Scientist: Which surface does this nanobody cover on its target, a bacterial anti-sigma factor antagonist?

Target: MNFIIAQDSNFTVIQSSIEKLDASNASDLKSELLLLNKSGVNSIILDLSKTRYCDSSGLSAILTANRLCKDTNGKFILCGLQENVAKMIRIAQLDKVLSISETITEAKSVLI

Starting nanobody: EVQLVESGGGVVQPGRSLRLSCAASGFTFEDFFMHWVRQAPGKGLEWIGNILTEEVVHYNPSLKSLVTISRDDSTNTLYLQMNSLRAEDTAIYYCAKAGPDGFGPGDIGGLDYWGKGTLVTVSS

The predicted pose of the binder on its target:
Amino acid sequence: MNFIIAQDSNFTVIQSSIEKLDASNASDLKSELLLLNKSGVNSIILDLSKTRYCDSSGLSAILTANRLCKDTNGKFILCGLQENVAKMIRIAQLDKVLSISETITEAKSVLI
Amino acid sequence: EVQLVESGGGVVQPGRSLRLSCAASGFTFEDFFMHWVRQAPGKGLEWIGNILTEEVVHYNPSLKSLVTISRDDSTNTLYLQMNSLRAEDTAIYYCAKAGPDGFGPGDIGGLDYWGKGTLVTVSS
């Protein structure tokens, strides 16, 4: 089981149990996000606190989620990043594109 | 098998514009940073820029005003638009694919597959 999904009236939290977000599981994440968006979920918090590695396939899935939320007038927030993943996001200069919070509580406060 | 095939090169007059294409196959195109790199006669490789998405594009600062990189994931095609071409832009232009953990802008060492290149000659 890769994802725990908790729906609130205004947003959905996805907690990933994936340690290495890569080509072996990125399509599963994309599919879950697409299904949620098609069901009317436009604001999503993705908690990657258990993820210690993310490659370009994982980034593609994350950026797909960001685009889907934006295109449906919602917001996508990434939170709980471990240092290695946070460093990769800075190296790729994605911190200008993605909304990132330190904690899930902080992420929720942004979506009030 | 990964394949990258550049096209659109040729002889062009100074001041003109040129659009290069790179047809990609054999991998999930949308999941990888794609790069343009060029090599002028007698010179080393010069990184031009890369792209992951339309919102995630990076350029060599010295070339940023002259080039635009784009991609069409529905046709697996990478593009390089070059404007106001000068004689010094004469080079072989290569399309290249980053490996799955190749994130650094300008990191030519992280490019695992290359096309054969397309020659652009800027001459009157």

Colleague: A mostly helical face. The target's L59, L63, M88 and L94 offer hydrophobic surface, S56, S57 and S60 offer hydrogen bonds, and K30, R67 and K70 supply positive charge. Numbering is sequential along each chain, with no antibody scheme. All structures and binding effects here are computed rather than measured.

Scientist: Should I worry that D31R in CDR1 might wreck binding?

Colleague: Yes, predicted binding is far worse. The binder's D31 forms a salt bridge with target K30 and hydrogen bonds with S56, S57 and S60. With arginine, no reliable binding arrangement emerges, perhaps because a long, positive side chain is unwelcome beside K30. D31 stays.

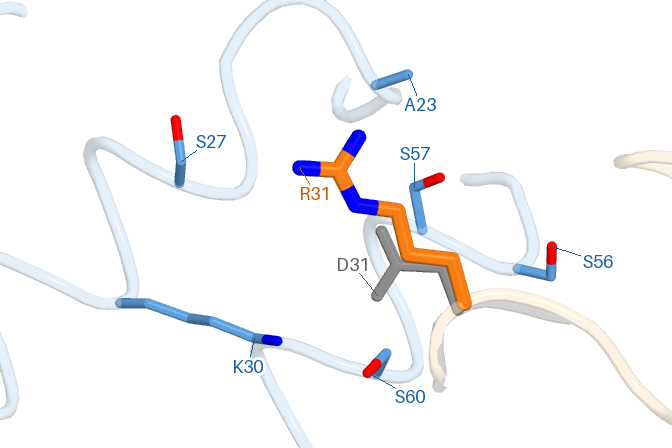
D31R near target K30, S56, S57 and S60, with the old side chain gray, the new one orange and target residues blue. Here and below, any dashes link polar atoms that lie close in one sampled model; a bond that most other predictions lack is treated as absent in the text.

Scientist: Is F103V in CDR3 tolerated without loss of affinity?

Colleague: Yes, and predicted affinity improves greatly. Phenylalanine lies against target D55, S56, L59 and M88. Valine keeps L59 and M88 but trades the polar pair for I91 and A92, suggesting that a compact side chain fits this hydrophobic patch better. This becomes the working design.

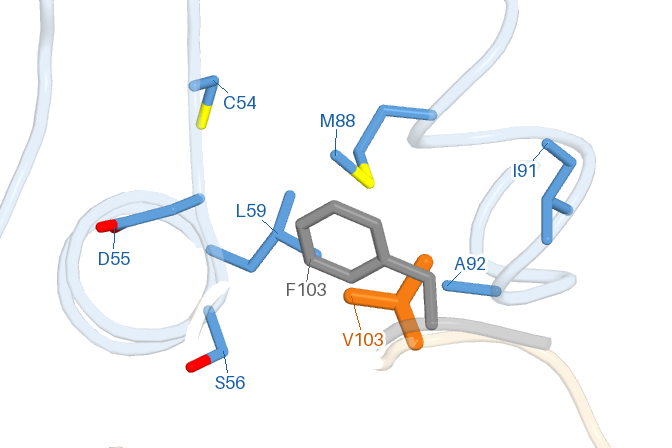
F103V among target D55, S56, L59, M88, I91 and A92.

Scientist: True or false: D31T+V103M+G104I costs some binding.

Colleague: True, a large loss is predicted, so the variant is dropped. T31 lacks the salt bridge to target K30, M103 gives up I91 and A92, and I104, like glycine, only grazes I91. Binder L52, E55 and P100 also lose contacts, and no single replacement can be blamed.

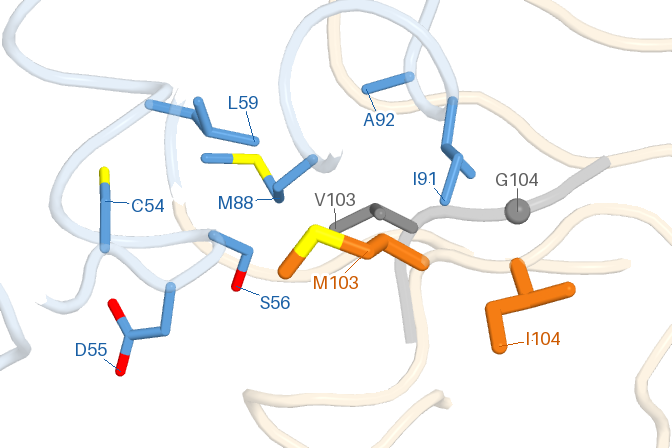
V103M and G104I beside target L59, M88, I91 and A92.

Scientist: Is V56Y+P100Y+D101W a better binder than the working design?

Colleague: No, it is predicted to be much poorer. In the working design, V56 touches target L63 and L94, P100 hydrogen-bonds through its backbone to target S56, and D101 bonds to target Y53. Three bulky aromatics may overcrowd these sites, but the variant's placement is too uncertain to tell.

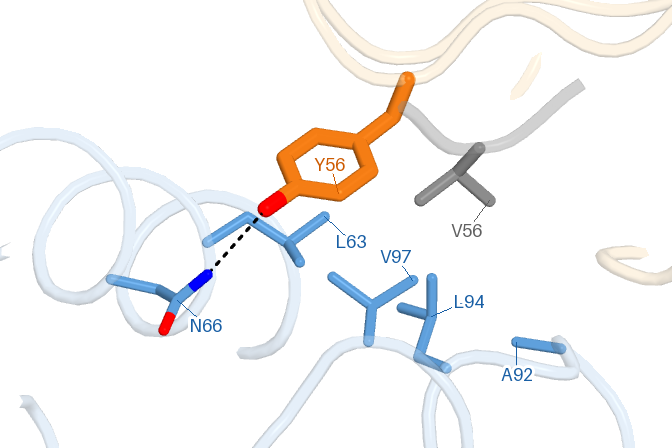
V56Y near target L63, L94 and V97.

Scientist: Would you classify P105L in CDR3 as affinity-enhancing, affinity-reducing or neutral?

Colleague: Strongly affinity-reducing in the prediction, with no dependable complex. Proline only skims target I91 and Q93, so contacts don't explain this. Its ring may hold the loop in shape, and it stays.

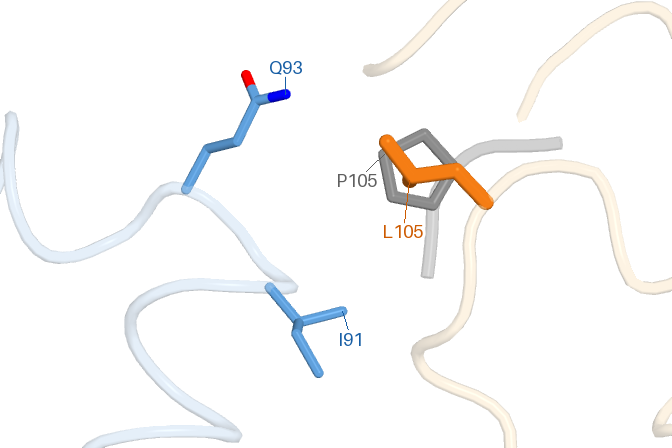
P105L beside target I91 and Q93.

Scientist: Does binding rise after L52Y+E55R in CDR2?

Colleague: No, it is expected to fall sharply. Binder L52 rests against target L63, and E55 pairs with target K70, whereas the variant finds no convincing fit. Added bulk, a reversed charge facing lysine, or both could be responsible. Neither replacement is kept.

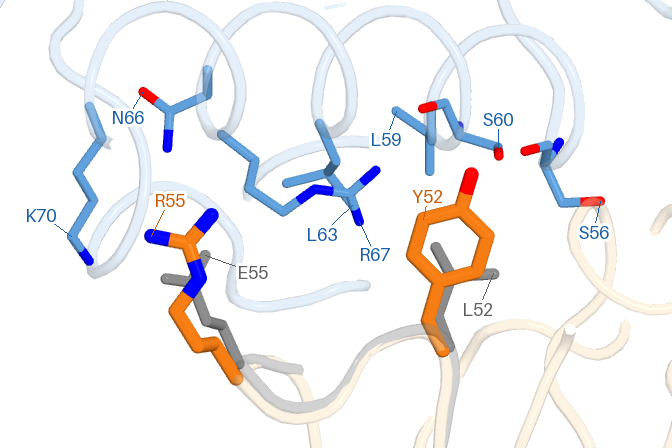
L52Y+E55R laid onto the earlier design's pose, near target L63, R67 and K70.

Scientist: I'm worried P105M might damage binding. Should I be?

Colleague: Yes, modelled binding is far worse. Methionine makes the same glancing contact with target I91 and Q93 as proline. Together with the leucine result, this suggests that proline matters for its backbone constraint. P105 remains.

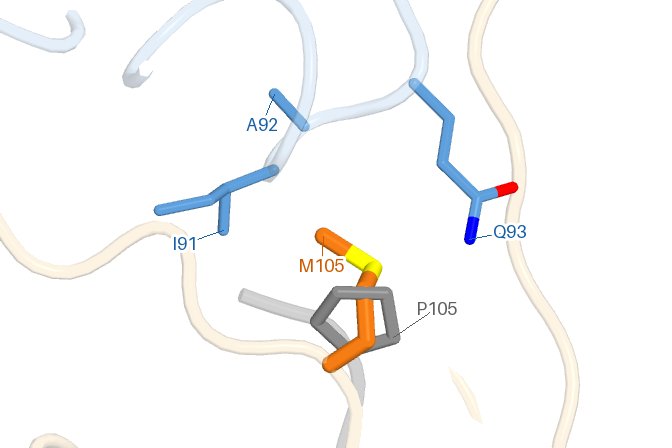
P105M beside target I91, A92 and Q93.

Scientist: Can the binder take T53Q+G104R without losing affinity?

Colleague: Yes, computed affinity even improves, and both enter the working design. In CDR2, Q53 keeps threonine's contact with target L63 and adds hydrogen bonds to S60 and T64. In CDR3, R104 leans against target I91, which glycine hardly reaches. Either or both could supply the gain.

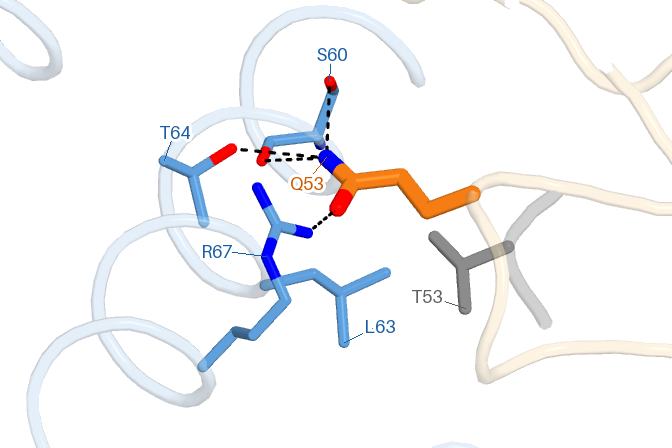
T53Q near target S60, L63 and T64.

Scientist: True or false: Q53V+V56P+G99T weakens binding.

Colleague: False, predicted binding strengthens, and all three are carried forward. V53 trades glutamine's hydrogen bonds for close contact with target S60 and keeps L63. P56 adds target V97 to L63 and L94, while T99, like glycine, scarcely meets target S56. Elsewhere, binder F33 now reaches target S56 and L59, and binder L52 reaches S60. Snugger packing may outweigh the lost polar contacts, which include binder D31's salt bridge and a hydrogen bond from H58.

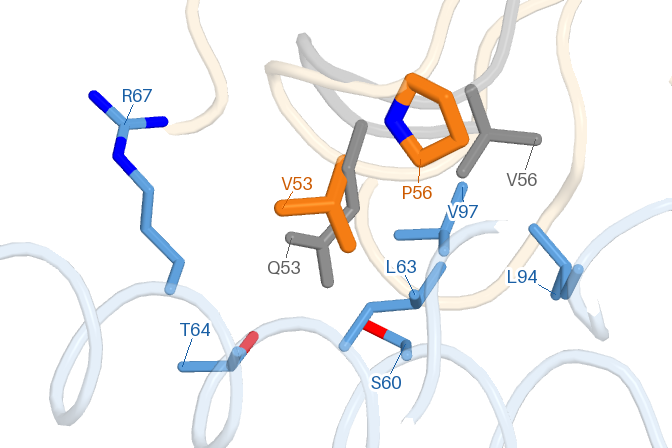
Q53V and V56P with target S60, L63, L94 and V97.

Scientist: Does F32N+E54Y+P105A bind better than this working design?

Colleague: No, far worse by prediction, and its position on the target is unresolved. Binder F32 only brushes target S56, but E54 forms a salt bridge with target R67, and P105 now sits against A92 and Q93. Losing the charge or the proline could hurt, though the effects can't be separated.

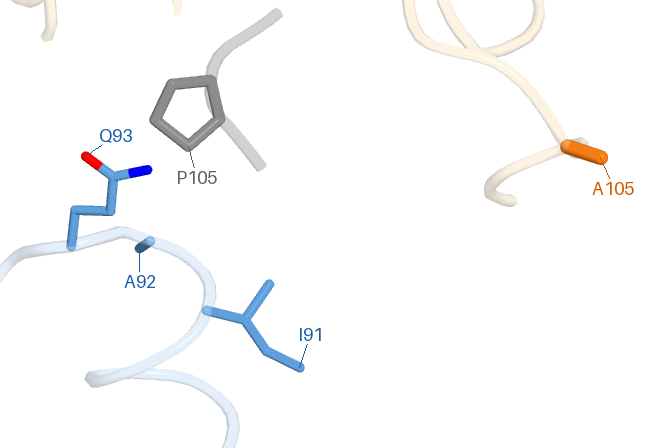
P105A laid onto the earlier design's pose, beside target I91, A92 and Q93.

Scientist: How would you classify V53M+V103I: enhancing, reducing or neutral?

Colleague: It reduces predicted affinity, so both valines stay. M53 still touches target S60 and L63, while I103 gains I91 but loses L59. Binder L52 also leaves target S60. The larger side chains may disturb the fit, even though binder D31 regains its salt bridge.

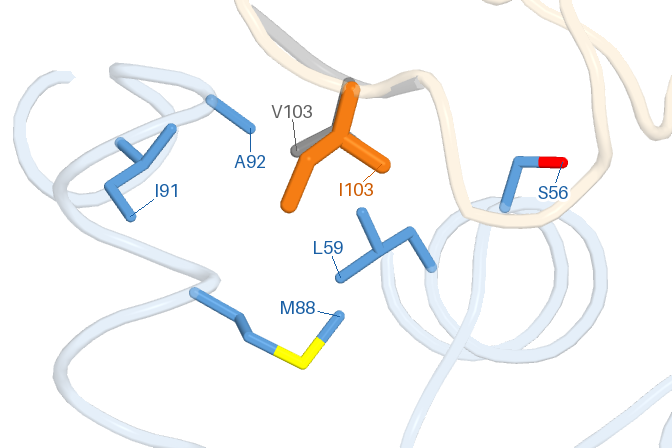
V103I among target L59, M88, I91 and A92.

Scientist: Determine whether binding rises with D31L+E54G+R104E.

Colleague: No, computed binding drops steeply, with no trustworthy complex. Leucine cannot make D31's side-chain hydrogen bond to target S57, glycine cannot pair with R67, and glutamate shortens the side chain lying against I91 and reverses its charge. Any of these could contribute, and none is kept.

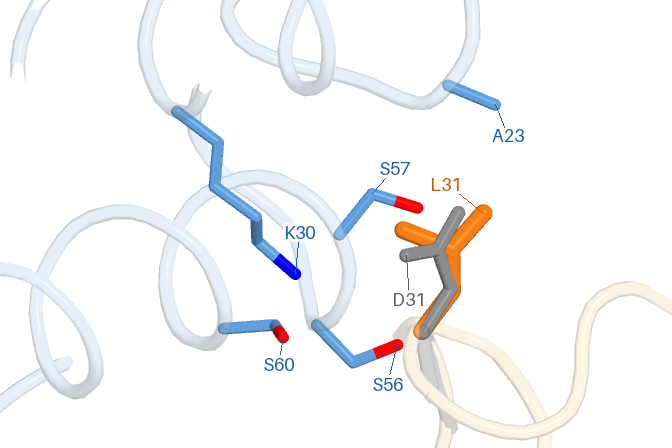
D31L laid onto the earlier design's pose, near target K30, S56, S57 and S60.

Scientist: Is there reason to worry about E54D+V103L+R104L?

Colleague: Yes, binding is predicted to worsen, so the working design stands. D54 keeps the salt bridge to target R67 but no longer lies along it, plausibly because it is shorter. L103 adds target S56, L104 keeps I91, and binder F33 loses target L59.

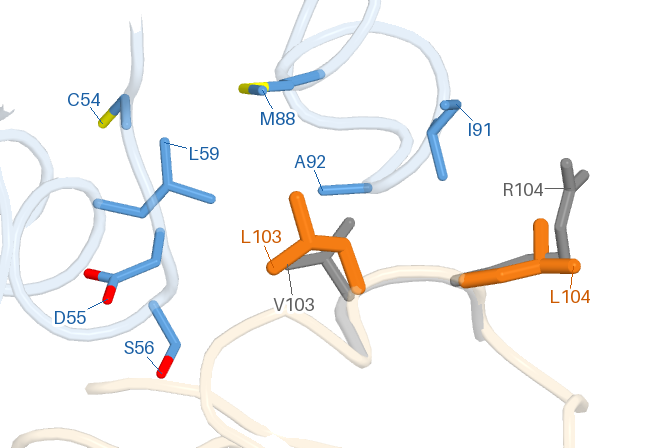
V103L and R104L with target S56, L59, M88 and I91.

Scientist: Is P56V+D101N+V103F tolerated with affinity intact?

Colleague: No, modelled affinity falls, and the variant is set aside. V56 keeps proline's partners, N101 gains a hydrogen bond to target Y53, and F103 adds target D55 and S56. However, binder F33 loses target S56 and L59. The ring at 103 may crowd it out, consistent with the earlier preference for valine.

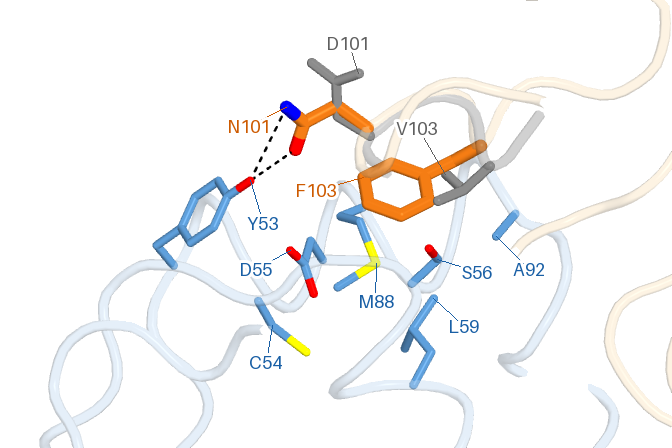
V103F and D101N near target Y53, D55, S56 and L59.

Scientist: Is the D31N+D101G+R104H variant the better binder?

Colleague: No, they are predicted to be on par, so the working design is unchanged. N31 loses one hydrogen bond to target S57 but retains the backbone bonds to S56 and S57. Binder position 101 remains marginal, and H104 still meets target I91. The three original charges appear dispensable in this combination.

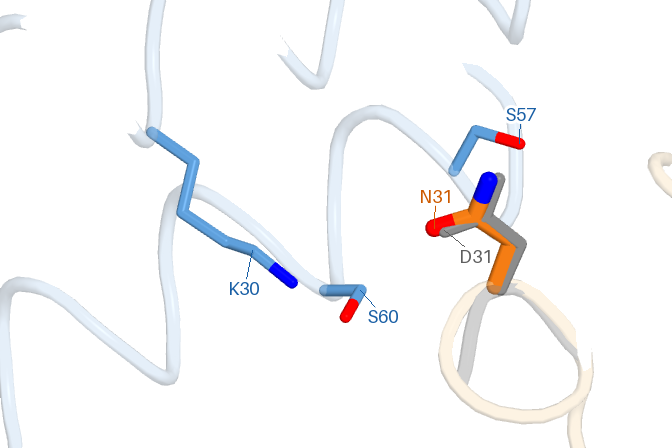
D31N near target K30, S57 and S60.

Scientist: Is E54Q+P56L+R104S enhancing, reducing or neutral?

Colleague: It greatly reduces expected affinity. Q54 loses target R67 and finds no lasting partner, L56 keeps L94 but loses L63 and V97, and S104 hardly reaches I91. The loss probably reflects several sites loosening together.

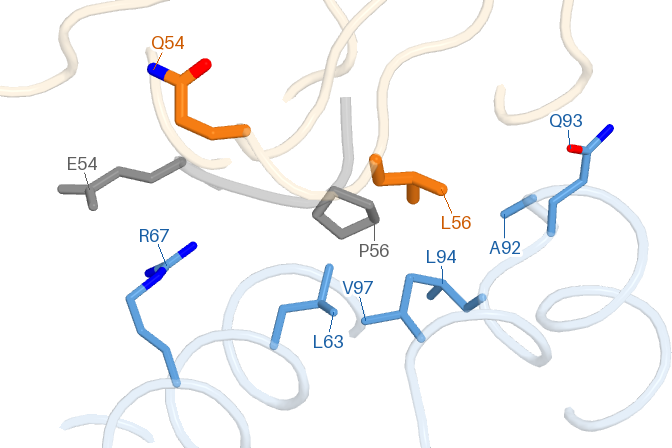
P56L and E54Q with target L63, R67, L94 and V97.

Scientist: Which design ranks best overall?

Colleague: The one carrying T53V+V56P+G99T+F103V+G104R. It is predicted to bind far better than the start, with a confidently modelled interface.

Its sequence: EVQLVESGGGVVQPGRSLRLSCAASGFTFEDFFMHWVRQAPGKGLEWIGNILVEEPVHYNPSLKSLVTISRDDSTNTLYLQMNSLRAEDTAIYYCAKATPDGVRPGDIGGLDYWGKGTLVTVSS

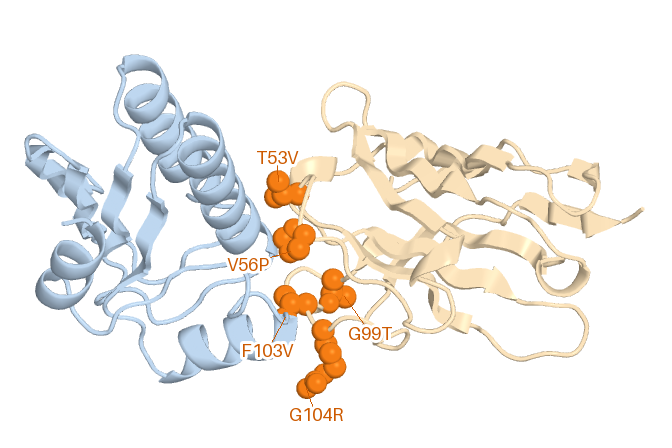
The whole final complex, with the target pale blue, the binder pale orange and side chains that differ from the start as orange spheres.

Scientist: So what does this target want from a binder?

Colleague: The predictions favor compact hydrophobic side chains. The clearest case is valine at binder 103, against target L59, M88 and A92. Binder F33, L52, V53 and P56 extend the cover across target L59, L63, L94 and V97, though their individual contributions aren't isolated. Proline is favored at 105, probably for loop shape.

Around that core, the better-ranked designs keep glutamate at 54 for target R67 and at 30 for target K30. They have aspartate or asparagine at 31, which joins P100 in making backbone hydrogen bonds to the target's serines, and arginine or histidine at 104 against target I91.

The predictions argue against arginine at 31, phenylalanine at 103, and leucine or methionine at 105. Less directly, the combined replacements also discourage adding bulk at 52, 53, 56 or 103 and removing the negative charge at 54.